# Reviewing a nanobody against a methyltransferase domain

A loop tryptophan, with aromatic and acidic helix residues nearby, marks this site on a methyltransferase type 11 domain-containing protein from Gammaproteobacteria. The binder is a 121-residue nanobody. Computation, not experiment, supplies every structure and every verdict on whether binding rises, falls or holds.

Target: MSHTEQTERWTDTEAQWYADNYGDWPTTRMPLNAVEWHGDETVVDLGCGTGSSLRHLTTLCPSGRLIGIEPTPAMLAIARKQTDEAGLSDRIDYQAGAAEAIPVADRCVDTVLAFSTYHHWQDIDASLTEITRVLKPGGRLLLSEEPEILNMHGFTLAEIETRLNRAGMSIVGTQRLREAPAECDLIVAAWPA

Starting nanobody: QVQLVETGGGLVQPGGSLRLSCAASGFILNSRYIGWARQVPGKGLEWVSYIEFFGYIYYQDSVKGRFTISRDNAKSTVYLQMNSLKPEDTAVYYCATRYLDPSLNELKYSWGQGTQVTVSS

Co-folded model of the target and the binder:
């Protein structure tokens, strides 16, 4: 019988490989380009990975407060390093955390991003409770997932929309985004004013 | 192109165990995911378990607590330990992956030929 070590968590080498090959994958920016920005929003990125989405967002939201939440220490270290190398350390704050316990105060966030993270939330209802807790009245959630990955987990967009409605959000729109070979589905959901 | 070869299938009594192995011919760390799907007789293809390259692991509800997926990156091998097997687990089990080919900037798929698991008294 194999005694092979099996890690459920990435080593530094695995995290660096991800950063080099998928860190700037088009799904990190496609949802951001598909919506309007005022330029001064407070934004939380759940599962921010290497920080690519937030670094891109600095150009769309130049006066905004940008916060990255990432549970994986190796990814968080890369996010800080790449953000420093880009000269953006004064624009983006990174914190350890998960969607089930977001380390920010009530009603202080204009937009929550959840890109490629819904499918591995350990407690979807707890995550949605935290998301609605931190959103300002009139805030929004941008949730995106690759269609193939959702299908592999047995999730549908309709199921996600139903859960968002049950959490008290209204679906503003849903659209498929493509930049070949990448694609994702984007749901925009509003929190009541 | 990554090639996948499954081994370890066979006939086993209910309550028994089997360990499936999937040997990959390429760099397994570049996979978006790698894992196991099965073709149950009279039903469609369904995912059983897989590992994303972030280390997140999916298990279908019917196998949680009975099956364990693991990988050995040094050997380019993925395993599925199947315990407390039931007749309902009878299927052809396929190893499958989706990976980035960086030389072509393309996502590619590989599937093995499958290995039969039969749980019968």
């Amino acid at each position: 019988m194999s005694h092979t070590e099996q890690t459920e968590r990435w080593t530094d080498t695995e995290a660096q490989w991800y950063a080099d090959n998928y860190g700037d994958w088009p799904t990190t920016r496609m949802p951001l380009n598909a919506v309007e920005w005022h330029g001064d929003e407070t934004v939380v990125d759940l599962g921010c990975g290497t920080g690519s989405s937030l670094r891109h967002l600095t150009t769309l939201c130049p006066s905004g407060r940008l916060i990255g939440i990432e549970p994986t220490p190796a990814m968080l270290a890369i996010a800080r390093k790449q953000t420093d190398e880009a000269g953006l350390s004064d624009r983006i704050d990174y914190q350890a955390g998960a969607a089930e316990a977001i380390p920010v105060a009530d009603r202080c966030v204009d937009t929550v991003l959840a890109f490629s993270t819904y499918h591995h939330w350990q407690d979807i209802d707890a995550s949605l409770t935290e998301i609605t807790r931190v959103l300002k009245p009139g805030g929004r959630l941008l949730l995106s997932e690759e269609p193939e990955i959702l299908n592999m987990h047995g999730f549908t967009l309709a199921e996600i929309e139903t859960r968002l409605n049950r959490a008290g959000m209204s679906i503003v729109g849903t659209q498929r985004l493509r930049e070949a070979p990448a694609e994702c589905d984007l749901i925009v959901a509003a929190w009541p004013a | 192109q990554v090639q996948l070869v499954e081994t370890g299938g066979g006939l086993v009594q209910p309550g028994g165990s089997l360990r499936l192995s999937c040997a990959a011919s390429g760099f397994i760390l570049n996979s978006r995911y790698i894992g196991w799907a099965r073709q149950v007789p009279g039903k469609g293809l369904e995912w059983v378990s897989y590992i994303e390259f972030f280390g997140y692991i999916y298990y279908q509800d019917s196998v949680k607590g009975r099956f364990t997926i693991s990988r050995d990156n040094a050997k380019s091998t993925v395993y599925l330990q199947m315990n407390s097997l039931k007749p309902e687990d009878t299927a052809v089990y396929y190893c499958a992956t989706r990976y980035l080919d960086p030389s072509l900037n393309e996502l590619k798929y590989s599937w093995g030929q499958g290995t039969q698991v039969t749980v019968s008294s």

Numbering is sequential along each chain and follows no antibody scheme. Each candidate mutates the template, the best design so far, and is compared with it.

## 1. N30R, R32P and L107I

If we introduce N30R, R32P and L107I, the prediction is looser binding. In the template, CDR1 Asn30 rests on target Trp17, neighbouring Arg32 forms a salt bridge with target Glu146, and CDR3 Leu107 meets target Trp25. The candidate cannot be placed reliably. Proline forfeits the charge pairing, but no single mutation can be blamed.

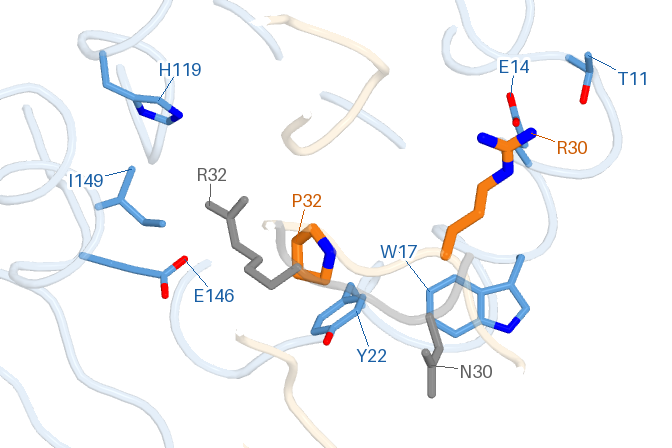
N30R and R32P overlaid on the template's pose near target Trp17, Glu146 and Ile149, with old side chains gray, new ones orange and target residues blue. Only one of the repeated predictions is pictured each time, with dashes for its possible hydrogen bonds; some don't hold up in repeat predictions, and the text doesn't count them.

## 2. N30D

According to the prediction, the N30D candidate binds far worse than the template. Binder Asn30 lies against target Trp17, whereas the aspartate version has no dependable pose. A negative charge may be unwelcome beside that ring.

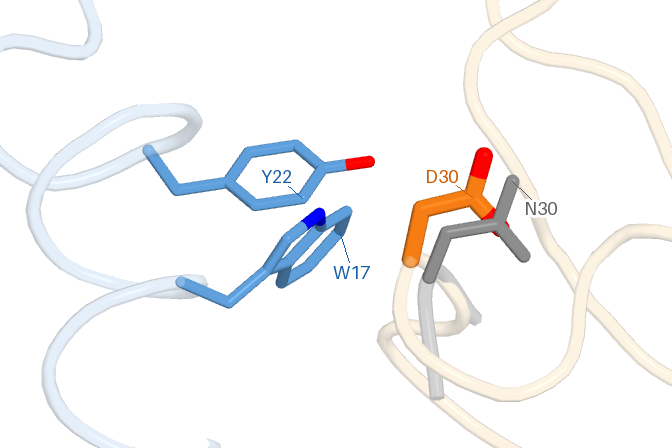
N30D with target Trp17 and Tyr22.

## 3. F53P

Set against the template, the F53P candidate shows greatly inferior predicted binding. CDR2 Phe53 nestles against target Tyr18 and Tyr22. With proline, which removes the aromatic ring and constrains the backbone, the arrangement becomes uncertain.

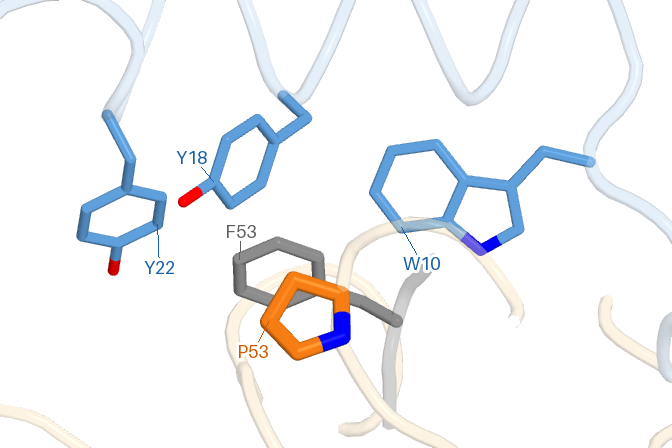
F53P with target Trp10, Tyr18 and Tyr22.

## 4. Y50R, Y56T and I57A

With Y50R, Y56T and I57A, we expect much looser binding. In CDR2, Tyr50 contacts target Met152 and hydrogen-bonds to target His153, while Tyr56 and Ile57 touch target His120 and Glu8, respectively. No credible complex emerges, perhaps because so much ring and hydrophobic surface goes at once.

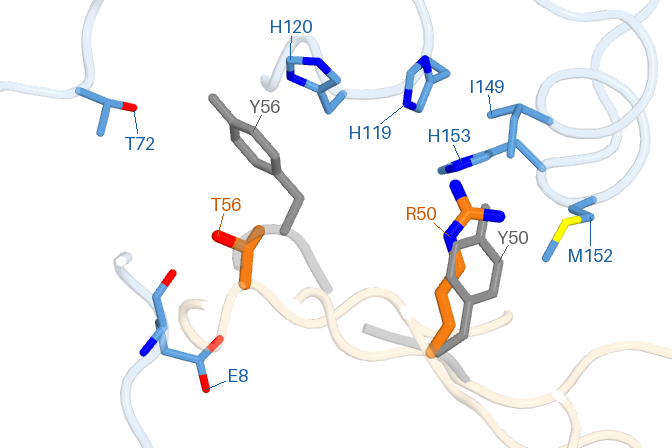
Y56T and Y50R overlaid on the template's pose near target His120, Met152 and His153.

## 5. Y33P

The Y33P candidate is predicted to bind far worse than the template. CDR1 Tyr33 hydrogen-bonds to target Glu148 and leans on target Ile149 and Met152. Proline offers neither the hydroxyl nor the broad ring, which may explain why the pose is unresolved.

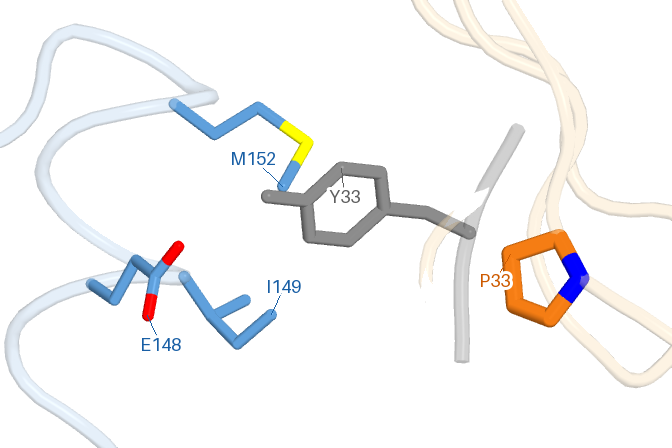
Y33P with target Glu148, Ile149 and Met152.

## 6. P102K

Compared with the template, P102K gives practically indistinguishable computed binding. CDR3 Pro102 only grazes target Asn21, and the longer lysine settles against it. This peripheral contact seems to add little, so the template keeps proline.

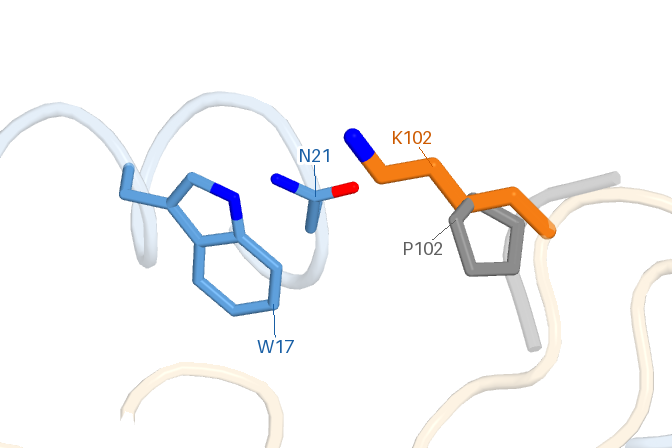
P102K with target Trp17 and Asn21.

## 7. E52S, F54W and Y56N

If we introduce E52S, F54W and Y56N, modelled binding is much looser. In CDR2, Glu52 hydrogen-bonds to target His119, Phe54 fits among target Trp10, Tyr18 and Met75, and Tyr56 meets target His120. The candidate's placement is unreliable, and the effects of shrinking positions 52 and 56 cannot be separated from enlarging 54.

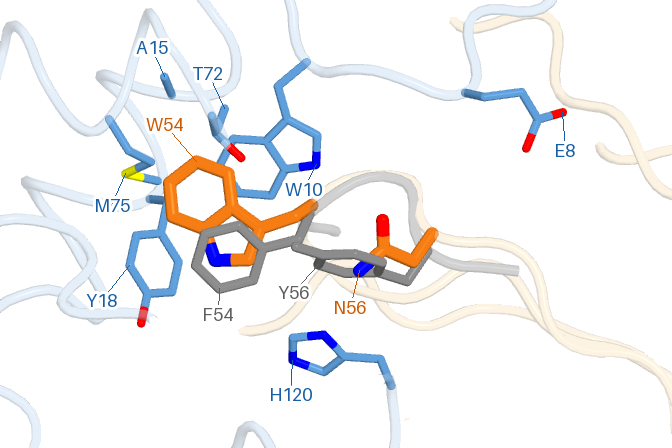
F54W and Y56N overlaid on the template's pose near target Trp10, Tyr18, Met75 and His120.

## 8. F54Y

According to the prediction, F54Y binds far worse than the template. Binder Phe54 sits in largely nonpolar surroundings, its backbone hydrogen-bonded to target Trp10. Adding just a hydroxyl leaves no trustworthy pose, suggesting that the niche lacks room or a partner for it.

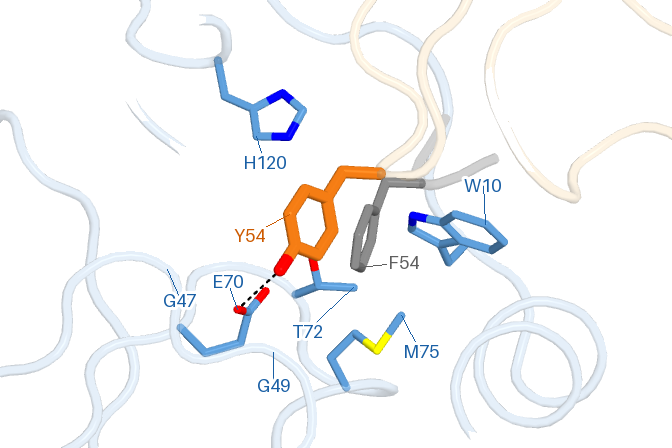
F54Y with target Trp10, Glu70, Thr72 and Met75.

## 9. F54L, Y56F and Y58M

Set against the template, the F54L, Y56F and Y58M candidate has inferior predicted binding. These CDR2 rings normally engage target Trp10, His120 and His153, respectively. Losing the rings at 54 and 58 may spoil the fit, but the pose is too uncertain to apportion the cost.

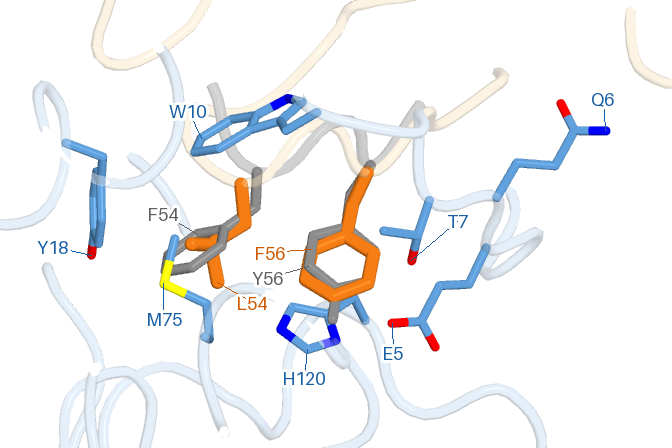
F54L and Y56F with target Trp10, Tyr18, Met75 and His120.

## 10. Y33R

With Y33R, we expect much looser binding. Arginine could in principle pair with target Glu148, the hydrogen-bond partner of binder Tyr33, yet no convincing complex forms. Together with Y33P, this suggests that the ring's fit against target Ile149 and Met152 matters.

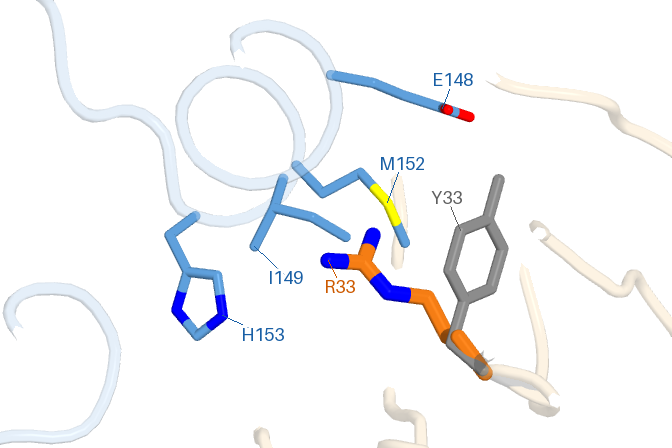
Y33R overlaid on the template's pose near target Glu148, Ile149 and Met152.

## 11. S31T, Y56F and Y109T

The S31T, Y56F and Y109T candidate is predicted to bind better, and becomes the template. CDR1 Thr31 brushes target Trp17 and Tyr22, where serine has no steady contact. Binder Phe56 keeps target His120 and adds His119. CDR3 Thr109 gives up tyrosine's hydrogen bond and most of its contact with target Glu148.

Elsewhere, binder Arg32 leaves target Ile149, and framework Asn73 loses its hydrogen bond to target Glu14. Better packing at 56 may outweigh these losses, but the credit belongs to the set.

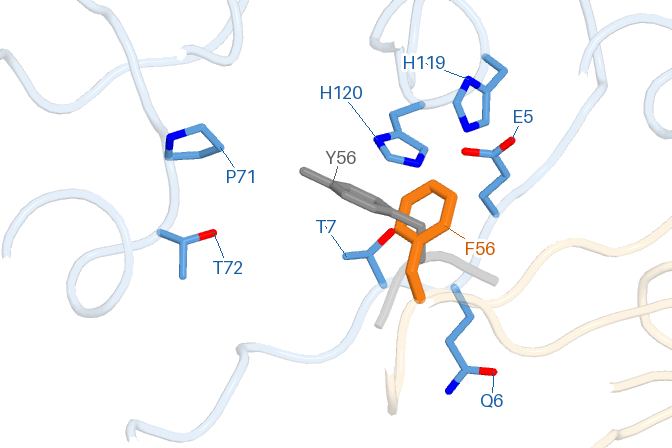
Y56F with target Thr7, His119 and His120.

## 12. Y33R, F56V and R98H

Compared with the new template, Y33R, F56V and R98H together give greatly inferior computed binding. Binder Tyr33 and CDR3 Arg98 both hold target Glu148, the latter by a salt bridge, while binder Phe56 spans target His119 and His120. The candidate has no reliable placement. Y33R, already costly alone, could account for that.

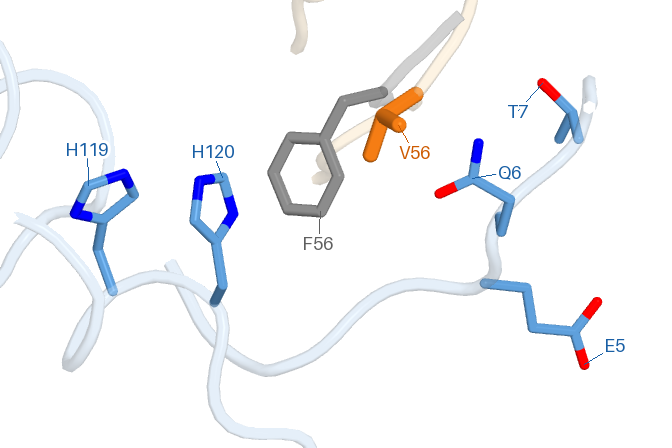
F56V with target His119 and His120.

## 13. G55H

If we introduce G55H, the prediction is much tighter binding, and this candidate becomes the template. CDR2 Gly55 merely skims target Gln6, Thr7 and Glu8. Histidine lies against target Arg9, Trp10 and Glu14, hydrogen-bonding to the Arg9 backbone and to Glu14. A ring with polar nitrogens appears well suited to this mixed surface.

The pose also shifts. Binder Phe56 reaches target Trp10, the binder's Ile57 backbone bonds to target Gln6, and binder Arg32 regains target Ile149, although binder Leu29 leaves target Trp17.

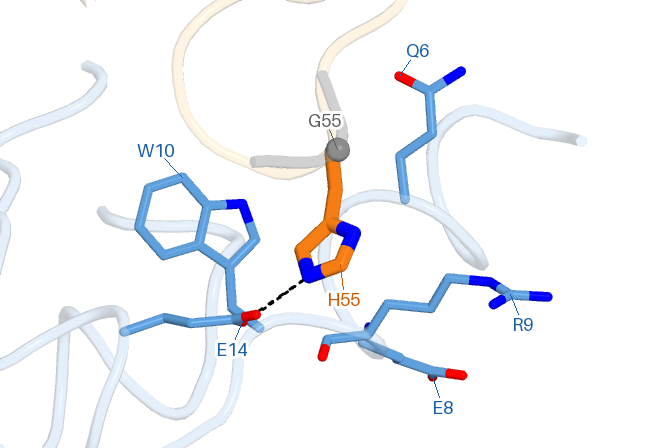
G55H with target Gln6, Arg9, Trp10 and Glu14.

## 14. F53A, F56M and Y58H

According to the prediction, the F53A, F56M and Y58H candidate binds far worse than the template. Binder Ala53 keeps target Tyr18 but loses Trp10 and Tyr22. Binder Met56 keeps target His120 but loses Thr7 and Trp10, while binder His58 still meets target His153. The pose moves, and binder Glu52 loses a hydrogen bond to target His120. Thinner packing around target Trp10 is a plausible cause.

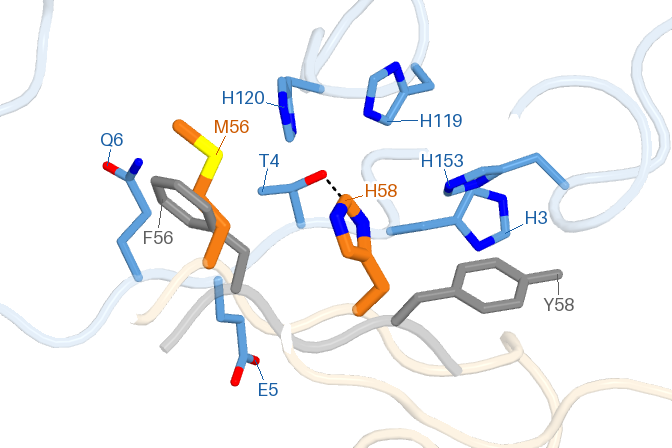
F56M and Y58H with target His119, His120 and His153.

## 15. R98L

Set against the template, R98L has inferior predicted binding. CDR3 Arg98 forms a salt bridge with target Glu148, which neutral leucine scarcely reaches. Other contacts rearrange: binder Tyr50 gains target Met1, for example, while binder Glu52 loses its bond to target His120. The gains apparently cannot replace the charge pair.

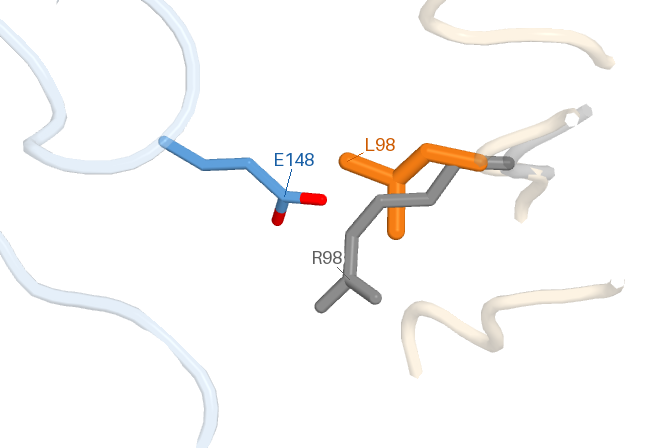
R98L with target Glu148.

## 16. L107P

With L107P, we expect tighter binding, and the mutation joins the template. CDR3 Leu107 touches target Tyr22 and Trp25, whereas proline contacts Trp25 and Pro181. Binder Phe53 gains target Trp17, though binder Leu100 loses its backbone hydrogen bond to target Tyr22. Proline's compact ring may suit the tryptophan while stiffening the loop.

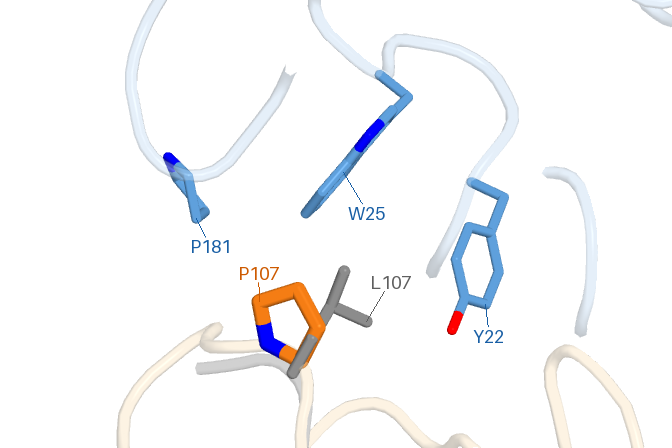
L107P with target Tyr22, Trp25 and Pro181.

## 17. F53L

The F53L candidate is predicted to bind far worse than the template. Binder Phe53 now spans target Trp10, Trp17, Tyr18 and Tyr22. Leucine retains only Trp10 and Tyr18, despite adding a backbone hydrogen bond to Trp10, and binder His55 and Ile57 lose contacts with target Gln6. As with proline and alanine, a smaller, nonaromatic side chain seems unable to fill this cluster.

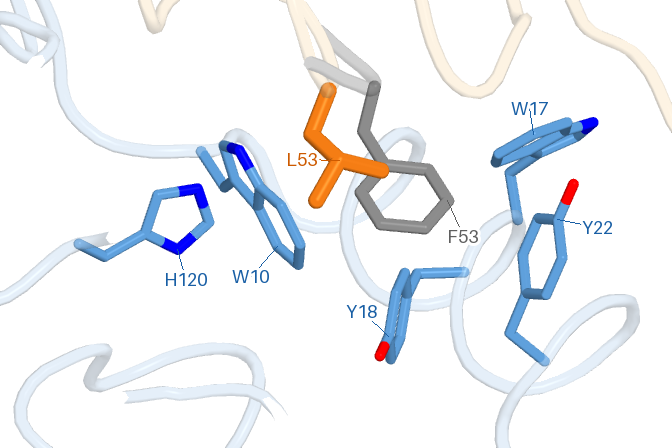
F53L with target Trp10, Trp17, Tyr18 and Tyr22.

## What the target wants

The best design is candidate 16, carrying S31T, G55H, Y56F, L107P and Y109T. Its interface is modelled with confidence, and its predicted binding is far better than the starting nanobody's.

Final nanobody: QVQLVETGGGLVQPGGSLRLSCAASGFILNTRYIGWARQVPGKGLEWVSYIEFFHFIYYQDSVKGRFTISRDNAKSTVYLQMNSLKPEDTAVYYCATRYLDPSLNEPKTSWGQGTQVTVSS

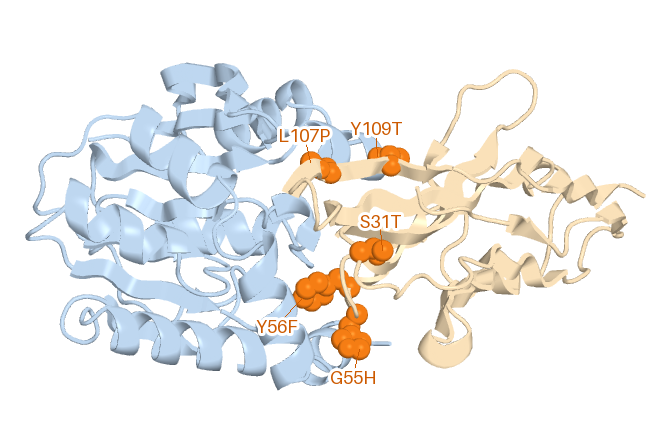
The final complex, with the target pale blue, the binder pale orange and side chains that differ from the start as orange spheres.

The predictions favor an aromatic CDR2 gathered around target Trp10: phenylalanines at binder positions 53 and 54, and histidine at 55, where it can also hydrogen-bond to target Glu14. Phenylalanine at 56 fits too, though it is never tested alone.

At the target's acidic patch, they favor binder Tyr33 and Arg98 against Glu148. Binder Arg32 pairs with target Glu146, and binder Glu52 and Tyr50 bond to target His119 and His153, but their individual worth is untested. In CDR3, proline at 107 suits target Trp25, while position 102 tolerates lysine.

The predictions discourage aspartate at binder position 30, proline or arginine at 33, smaller side chains at 53, an added hydroxyl at 54, and trading the positive charge at 98 for leucine.